Minibinder substitutions against DndE

The binder covers a largely helical surface of DndE, a DNA sulfur modification protein from Pseudomonadota, where hydrophobic side chains lie among charged residues and loops. It is a 70-residue minibinder with three helices. Nothing here is measured: structures and binding effects are all computed.

Target sequence: MTIDNVRVSKQGRDQLSRLKARTGIGQWNILCRWALCISLAEEGNPRAVAGGERPIEMTWRTFGGEYADVYLAMITERCAHDGLELSPSVLSEQLHAHIHRGIGYLAGDPSIKSIDHLIQKALAVSHGDRAPT

Starting binder: MSERERILRRVRRMSRRELREFARAALRASLEFAASYYAPGPPAEPGEYDPEYERRKAERLDERLGRLLR

This is the structural model for those sequences.
Amino acid sequence: MTIDNVRVSKQGRDQLSRLKARTGIGQWNILCRWALCISLAEEGNPRAVAGGERPIEMTWRTFGGEYADVYLAMITERCAHDGLELSPSVLSEQLHAHIHRGIGYLAGDPSIKSIDHLIQKALAVSHGDRAPT
Amino acid sequence: MSERERILRRVRRMSRRELREFARAALRASLEFAASYYAPGPPAEPGEYDPEYERRKAERLDERLGRLLR
């Protein structure tokens, strides 16, 4: 209800295409779920996504699948912890900022050459944080 | 009360650190399902769509995610 669609920028689409080639996963909703999770695991706040074209668009239901409500709860609670307004526009902006940051992290990591590398990185090093003291 | 409702209650009570750890766990579970992607079904030809294969993949991901989130 609060978020109707997930939209990905032209740069994000290009990054997802490279990630698809590396991982063999052709479903953009799955890749975007990974992107959301890796960004939510980061301590710092993402930057807003610049305006522009959105060549990829999917409904919220397509993005989240059976657990769409859980992804909505995660972004809502993250925004609350960040001290942000919980309005539909802020939640949508933050969701998209997290997804785009996550896409950039995944696509921009030169060590990820296949799905096996991504799994090894997630199991061994998926630290959005170094253990803060 | 459904499994999803229990998960939602849990998420709504998480601290900032717990939510970050939860997101990391969800990422790991999703990637592990992706690794099993080829074992349970035949490999698809490039450009070929197999709706049953896609449905099975989605179901496994949701099942793994539900178990991990409990």

Each design is compared with the reference, the best binder so far. Substitutions are always in the binder.

1. Ser15Met/Gly66Leu replaces a loop serine that grazes target His81 and a helix 3 glycine that grazes target Tyr67. Predicted binding worsens sharply, and no reliable pose emerges. Serine may be needed to cap the start of helix 2, but the two effects cannot be separated.

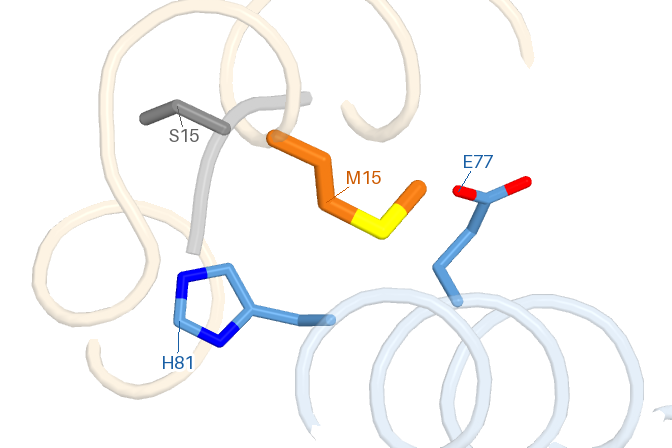
Ser15Met near target Glu77 and His81, with the old side chain gray, the new one orange and target residues blue. Throughout, dashed lines are the polar contacts of just the one model drawn; only those that persist from model to model count as bonds in the text.

2. Leu27Phe/Leu31Val changes two helix 2 leucines, the first resting on target Trp34 and Ile38, the second on target Trp34, Leu118 and Ile119. Binding is predicted to be far better, and this becomes the reference. Both positions keep their partners, and Phe27 also reaches target Leu106, Leu118 and Ala122. The ring probably fills this hydrophobic pocket more completely, perhaps helped by the smaller valine nearby.

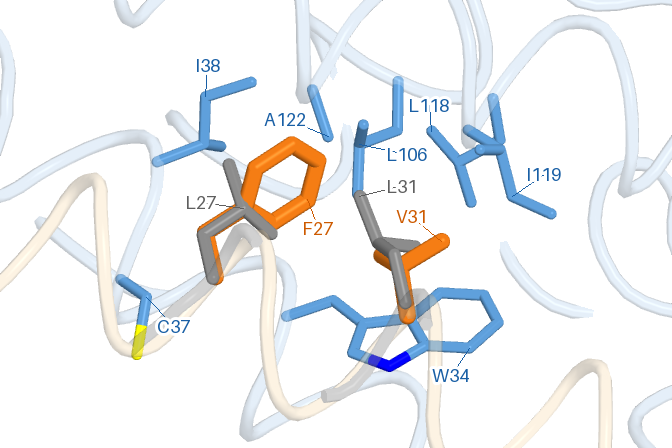
Leu27Phe/Leu31Val among target Trp34, Ile38, Leu106, Leu118, Ile119 and Ala122.

3. Ser15Arg/Phe22Asp alters the serine beside target His81 and a helix 2 ring lying against target Val70 and Met74. Put simply, the binder is expected to stick far less tightly. It has no dependable pose. Burying a carboxylate on a hydrophobic patch is probably costly, and losing the serine may add to that.

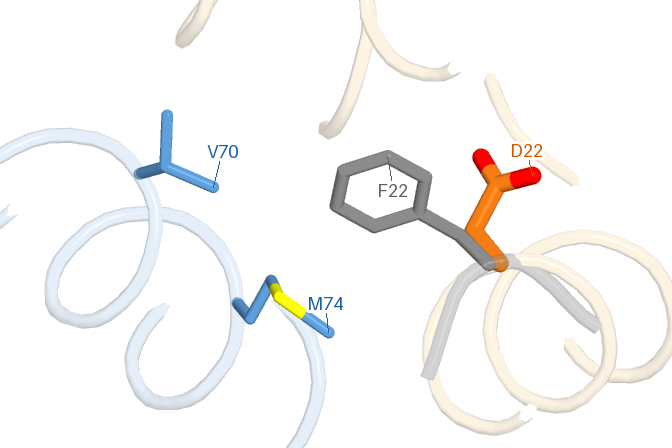
Phe22Asp beside target Val70 and Met74.

4. Leu8Asn/Ser30Tyr replaces a helix 1 leucine touching target Asp69 and Val70, and a helix 2 serine hydrogen-bonded to target Trp34. The pair greatly weakens modelled binding. The pose shifts: Asn8 only brushes target Asp69 and Ala73, while Tyr30 meets target Trp34 and Cys37 and hydrogen-bonds to target Tyr71. Lost hydrophobic packing, a tyrosine too bulky for the site, or both may be responsible.

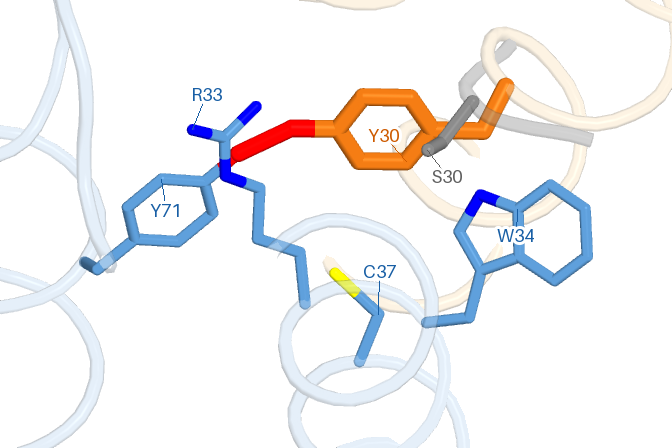
Ser30Tyr with target Arg33, Trp34, Cys37 and Tyr71.

5. Val31Pro/Arg60Tyr changes the valine on target Trp34, Leu118 and Ile119, and a helix 3 arginine with no lasting target contact. The change seems to hurt predicted binding badly. No convincing pose remains. Proline lacks a backbone NH and plausibly distorts helix 2 at the pocket, though it is not tested alone.

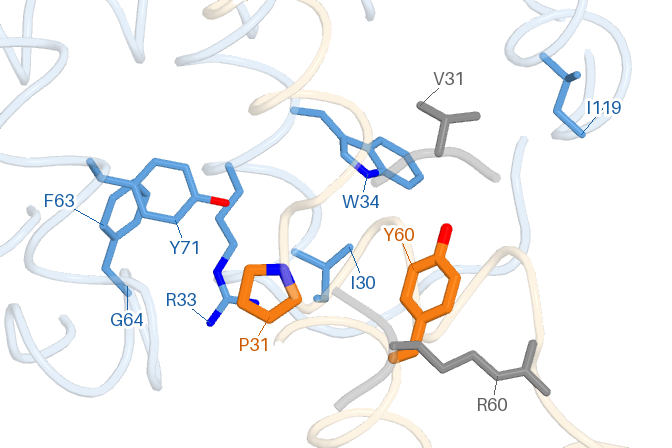
Val31Pro/Arg60Tyr overlaid near target Ile30, Arg33, Trp34, Tyr71 and Ile119.

6. Tyr38Phe/Gly66Trp alters a helix 2 tyrosine against target Ile25 and Gln27, and a glycine that now has no steady partner. Computed affinity is about the same, so the reference stays. Phe38 keeps only target Ile25, while Trp66 lies on target Tyr67, Val70 and Tyr71, and binder Leu65 leaves target Tyr67. Gains and losses may cancel. Position 66 evidently has room for bulk, which points toward Ser15Met as the problem in design 1.

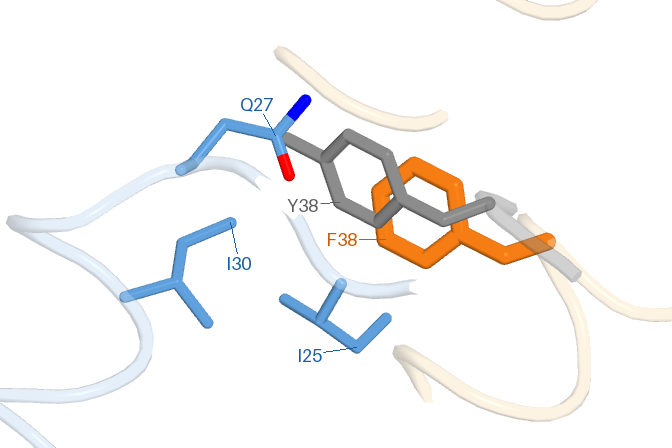
Tyr38Phe near target Ile25, Gln27 and Ile30.

7. Phe22Asn/Leu65Lys replaces the ring on target Val70 and Met74, and a helix 3 leucine on target Tyr67. Predicted binding worsens greatly, with no trustworthy pose. Both substitutions make hydrophobic contacts polar. Together with design 3, this suggests that position 22 needs a hydrophobic side chain, although both designs carry a second change.

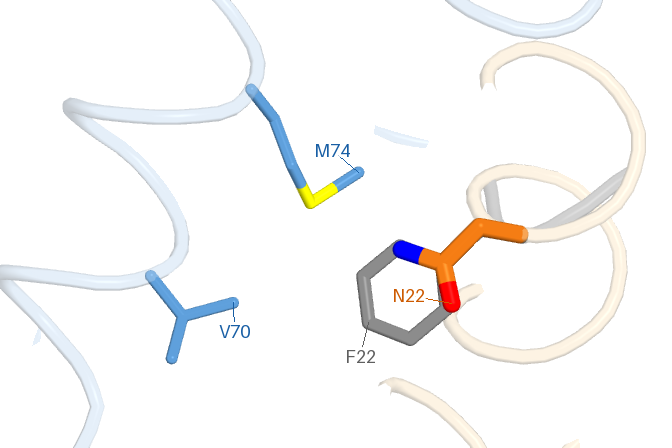
Phe22Asn beside target Val70 and Met74.

8. Arg28Ala/Gly41Asn changes a helix 2 arginine lying across target Ala122, Leu123 and Ser126, and a loop glycine without steady contacts. Modelled binding is judged far better, making this the reference. Ala28 touches only target Ala122, and Asn41 finds no partner. Elsewhere, binder Tyr49 meets target Thr62, binder Tyr53 meets target Ile30, and binder Glu54 forms a salt bridge with target Arg33. A shorter side chain or a reshaped loop may let the binder seat better.

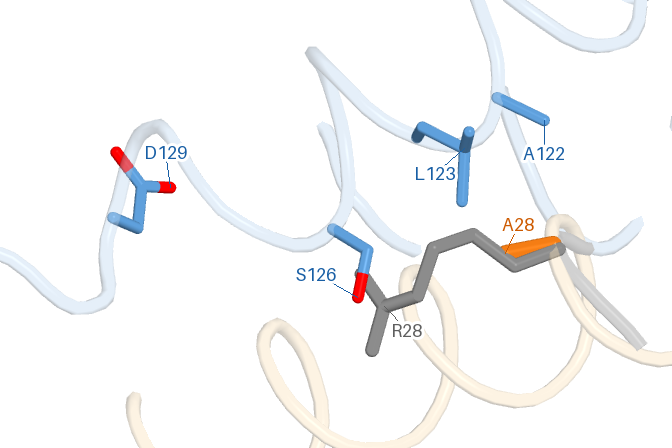
Arg28Ala facing target Ala122, Leu123, Ser126 and Asp129.

9. Pro43Glu/Leu68Phe replaces a loop proline against target Gln27 and a helix 3 leucine with no regular target contact. The binder is predicted to stick much less tightly. Neither new residue holds a contact, and binder Arg4, Tyr49 and Tyr53 lose their packing on target Tyr67, Thr62 and Ile30, respectively. The local contacts do not explain so large a drop.

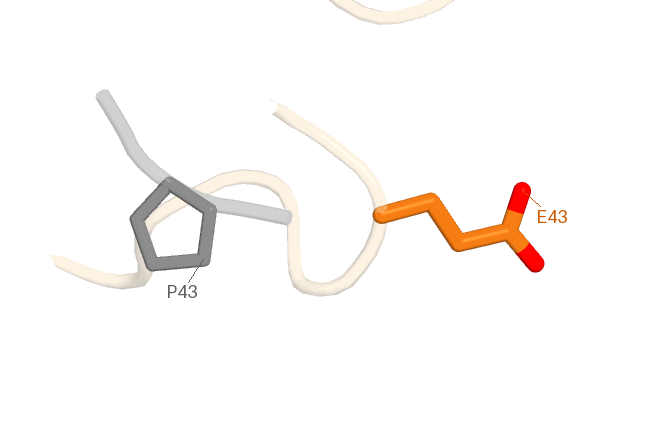
Pro43Glu, with no target residue close enough to draw.

10. Lys57Leu/Leu68Phe changes the same leucine and a helix 3 lysine that hydrogen-bonds to target Tyr71 but sits near the positive target Arg33. The pair strengthens predicted binding and becomes the reference. Leu57 only skims target Arg33, Phe68 lies against target Arg130, and binder Glu54 gains a hydrogen bond to target Asn29. Relief of charge repulsion is a plausible reason, though the phenylalanine may contribute.

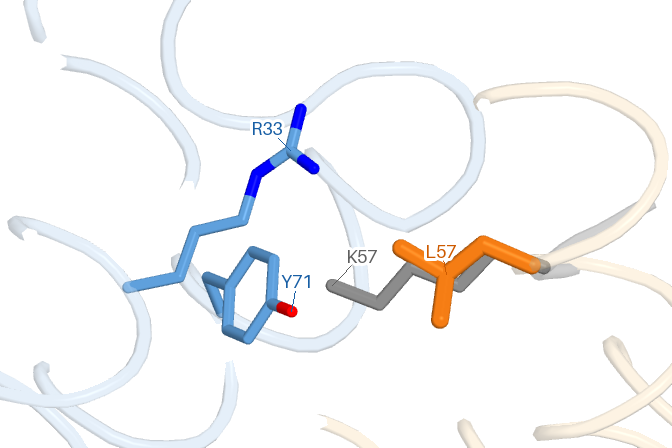
Lys57Leu near target Arg33 and Tyr71.

11. Pro43Glu/Glu45Ala alters two loop residues: the proline, now just brushing target Gly24, and a glutamate without a steady partner. The change seems to do little to computed binding and is not kept. Glu43 makes no lasting contact, Ala45 grazes target Gln27, and binder Pro46 leaves target Lys20 and Trp28. Unlike in design 9, Glu43 is tolerated, so its effect may depend on the surrounding sequence.

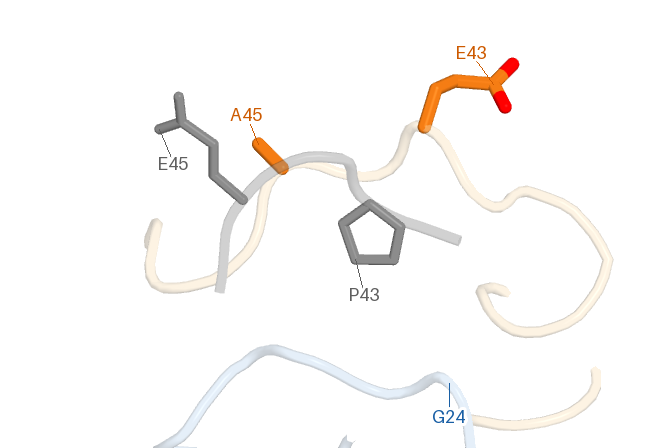
Pro43Glu/Glu45Ala near target Gly24.

12. Arg16Gly/Pro43Glu replaces that proline and a helix 2 arginine that salt-bridges target Asp82, lies near target Arg78, and both touches target His81 and hydrogen-bonds to its backbone. Predicted affinity is much the same, and the reference stands. Gly16 barely reaches target His81, and Glu43 has no partner. Losing the salt bridge may be offset by losing repulsion from target Arg78.

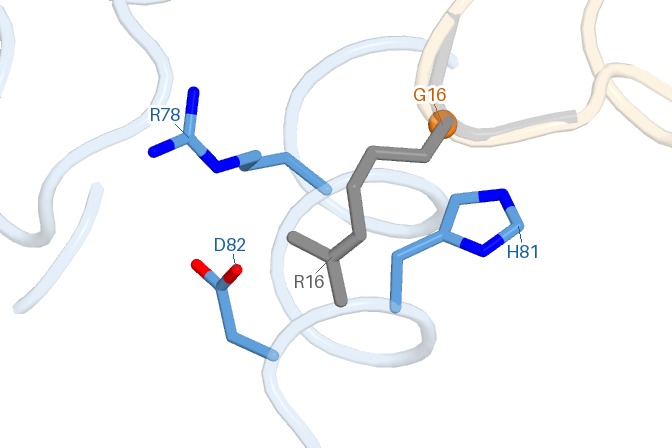
Arg16Gly beside target Arg78, His81 and Asp82.

13. Pro43Glu/Glu63Arg changes the proline by target Gly24 and a helix 3 glutamate with no stable target contact. Modelled binding holds, and neither substitution is retained. Neither new side chain engages the target, which probably explains why the altered charges matter little.

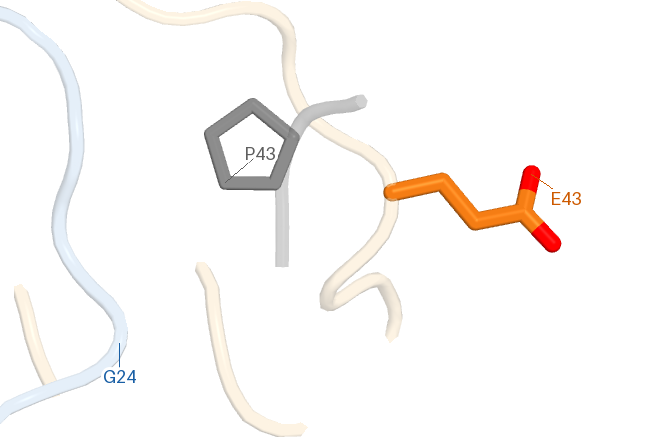
Pro43Glu near target Gly24.

14. Arg16Gly/Ala44Pro removes the arginine at target His81 and Asp82 and replaces a loop alanine lacking steady contacts. Predicted binding is judged roughly equivalent, so the reference stays. Gly16 grazes target His81 and Pro44 grazes target Gln27. Again the arginine appears dispensable, despite its polar contacts.

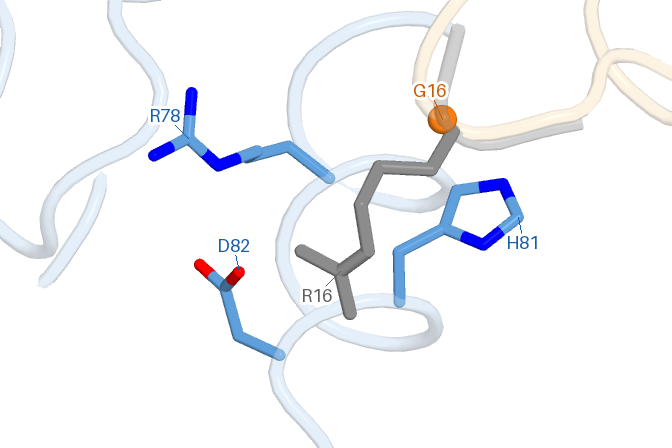
Arg16Gly with target Arg78, His81 and Asp82.

15. Ala44Pro/Glu63Arg changes two residues that have no consistent target partner. The binder is expected to stick about as before, and the pair is dropped. Pro44 rests on target Gln27 and Arg63 stays unengaged, while binder Tyr38 loses target Ile30, possibly an even trade.

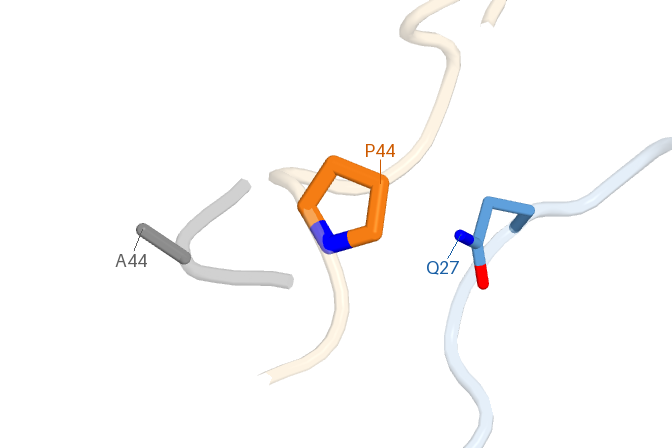
Ala44Pro overlaid beside target Gln27.

16. Pro43Glu/Ala44Pro replaces the proline grazing target Gly24 and its unengaged neighbor. Computed binding is left essentially as is, and the reference stands. Glu43 brushes target Gly24, Gly26 and Gln27, Pro44 holds no contact, and binder Tyr38 loses packing on target Gln27 and Ile30. These loop positions seem peripheral in this reference.

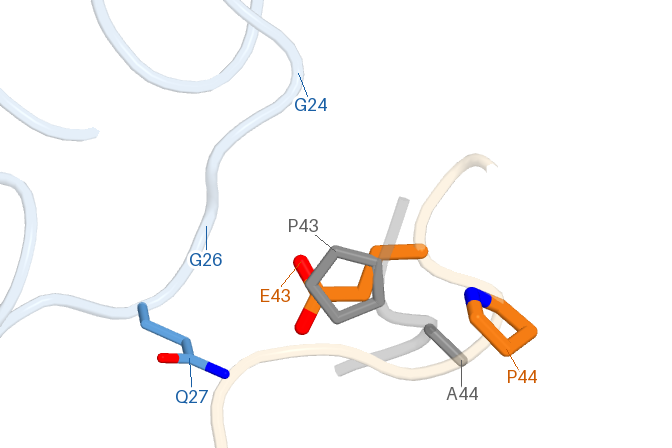
Pro43Glu/Ala44Pro near target Gly24, Gly26 and Gln27.

The best binder is design 10, carrying Leu27Phe/Arg28Ala/Leu31Val/Gly41Asn/Lys57Leu/Leu68Phe. It is predicted to bind far better than the start, with a confidently modelled interface.

Final binder: MSERERILRRVRRMSRRELREFARAAFAASVEFAASYYAPNPPAEPGEYDPEYERRLAERLDERLGRFLR

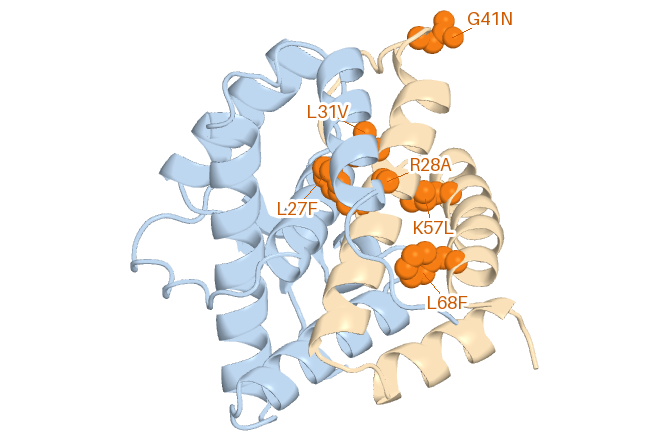
The final complex, with the target pale blue, the binder pale orange and side chains that differ from the start as orange spheres.

The predictions favor a hydrophobic face on an unbroken helix 2. Its center is an aromatic residue at binder position 27 and a compact aliphatic one at 31, covering target Trp34, Ile38, Leu106, Leu118 and Ile119, with alanine at 28 facing target Ala122. Binder Leu8, Val11, Leu19 and Phe22 cover a second patch around target Val70 and Met74. Near target Arg33, the favored arrangement is an acid at binder position 54 and a neutral residue at 57.

The predictions disfavor polar residues at binder positions 8 and 22, tyrosine at 30, proline at 31 and long side chains in place of Ser15, though each was tried only alongside another substitution. Binder positions 16, 44, 45, 63 and 66 appear tolerant, as does 43 in the final sequence. Added contacts at these edges bring no clear predicted gain.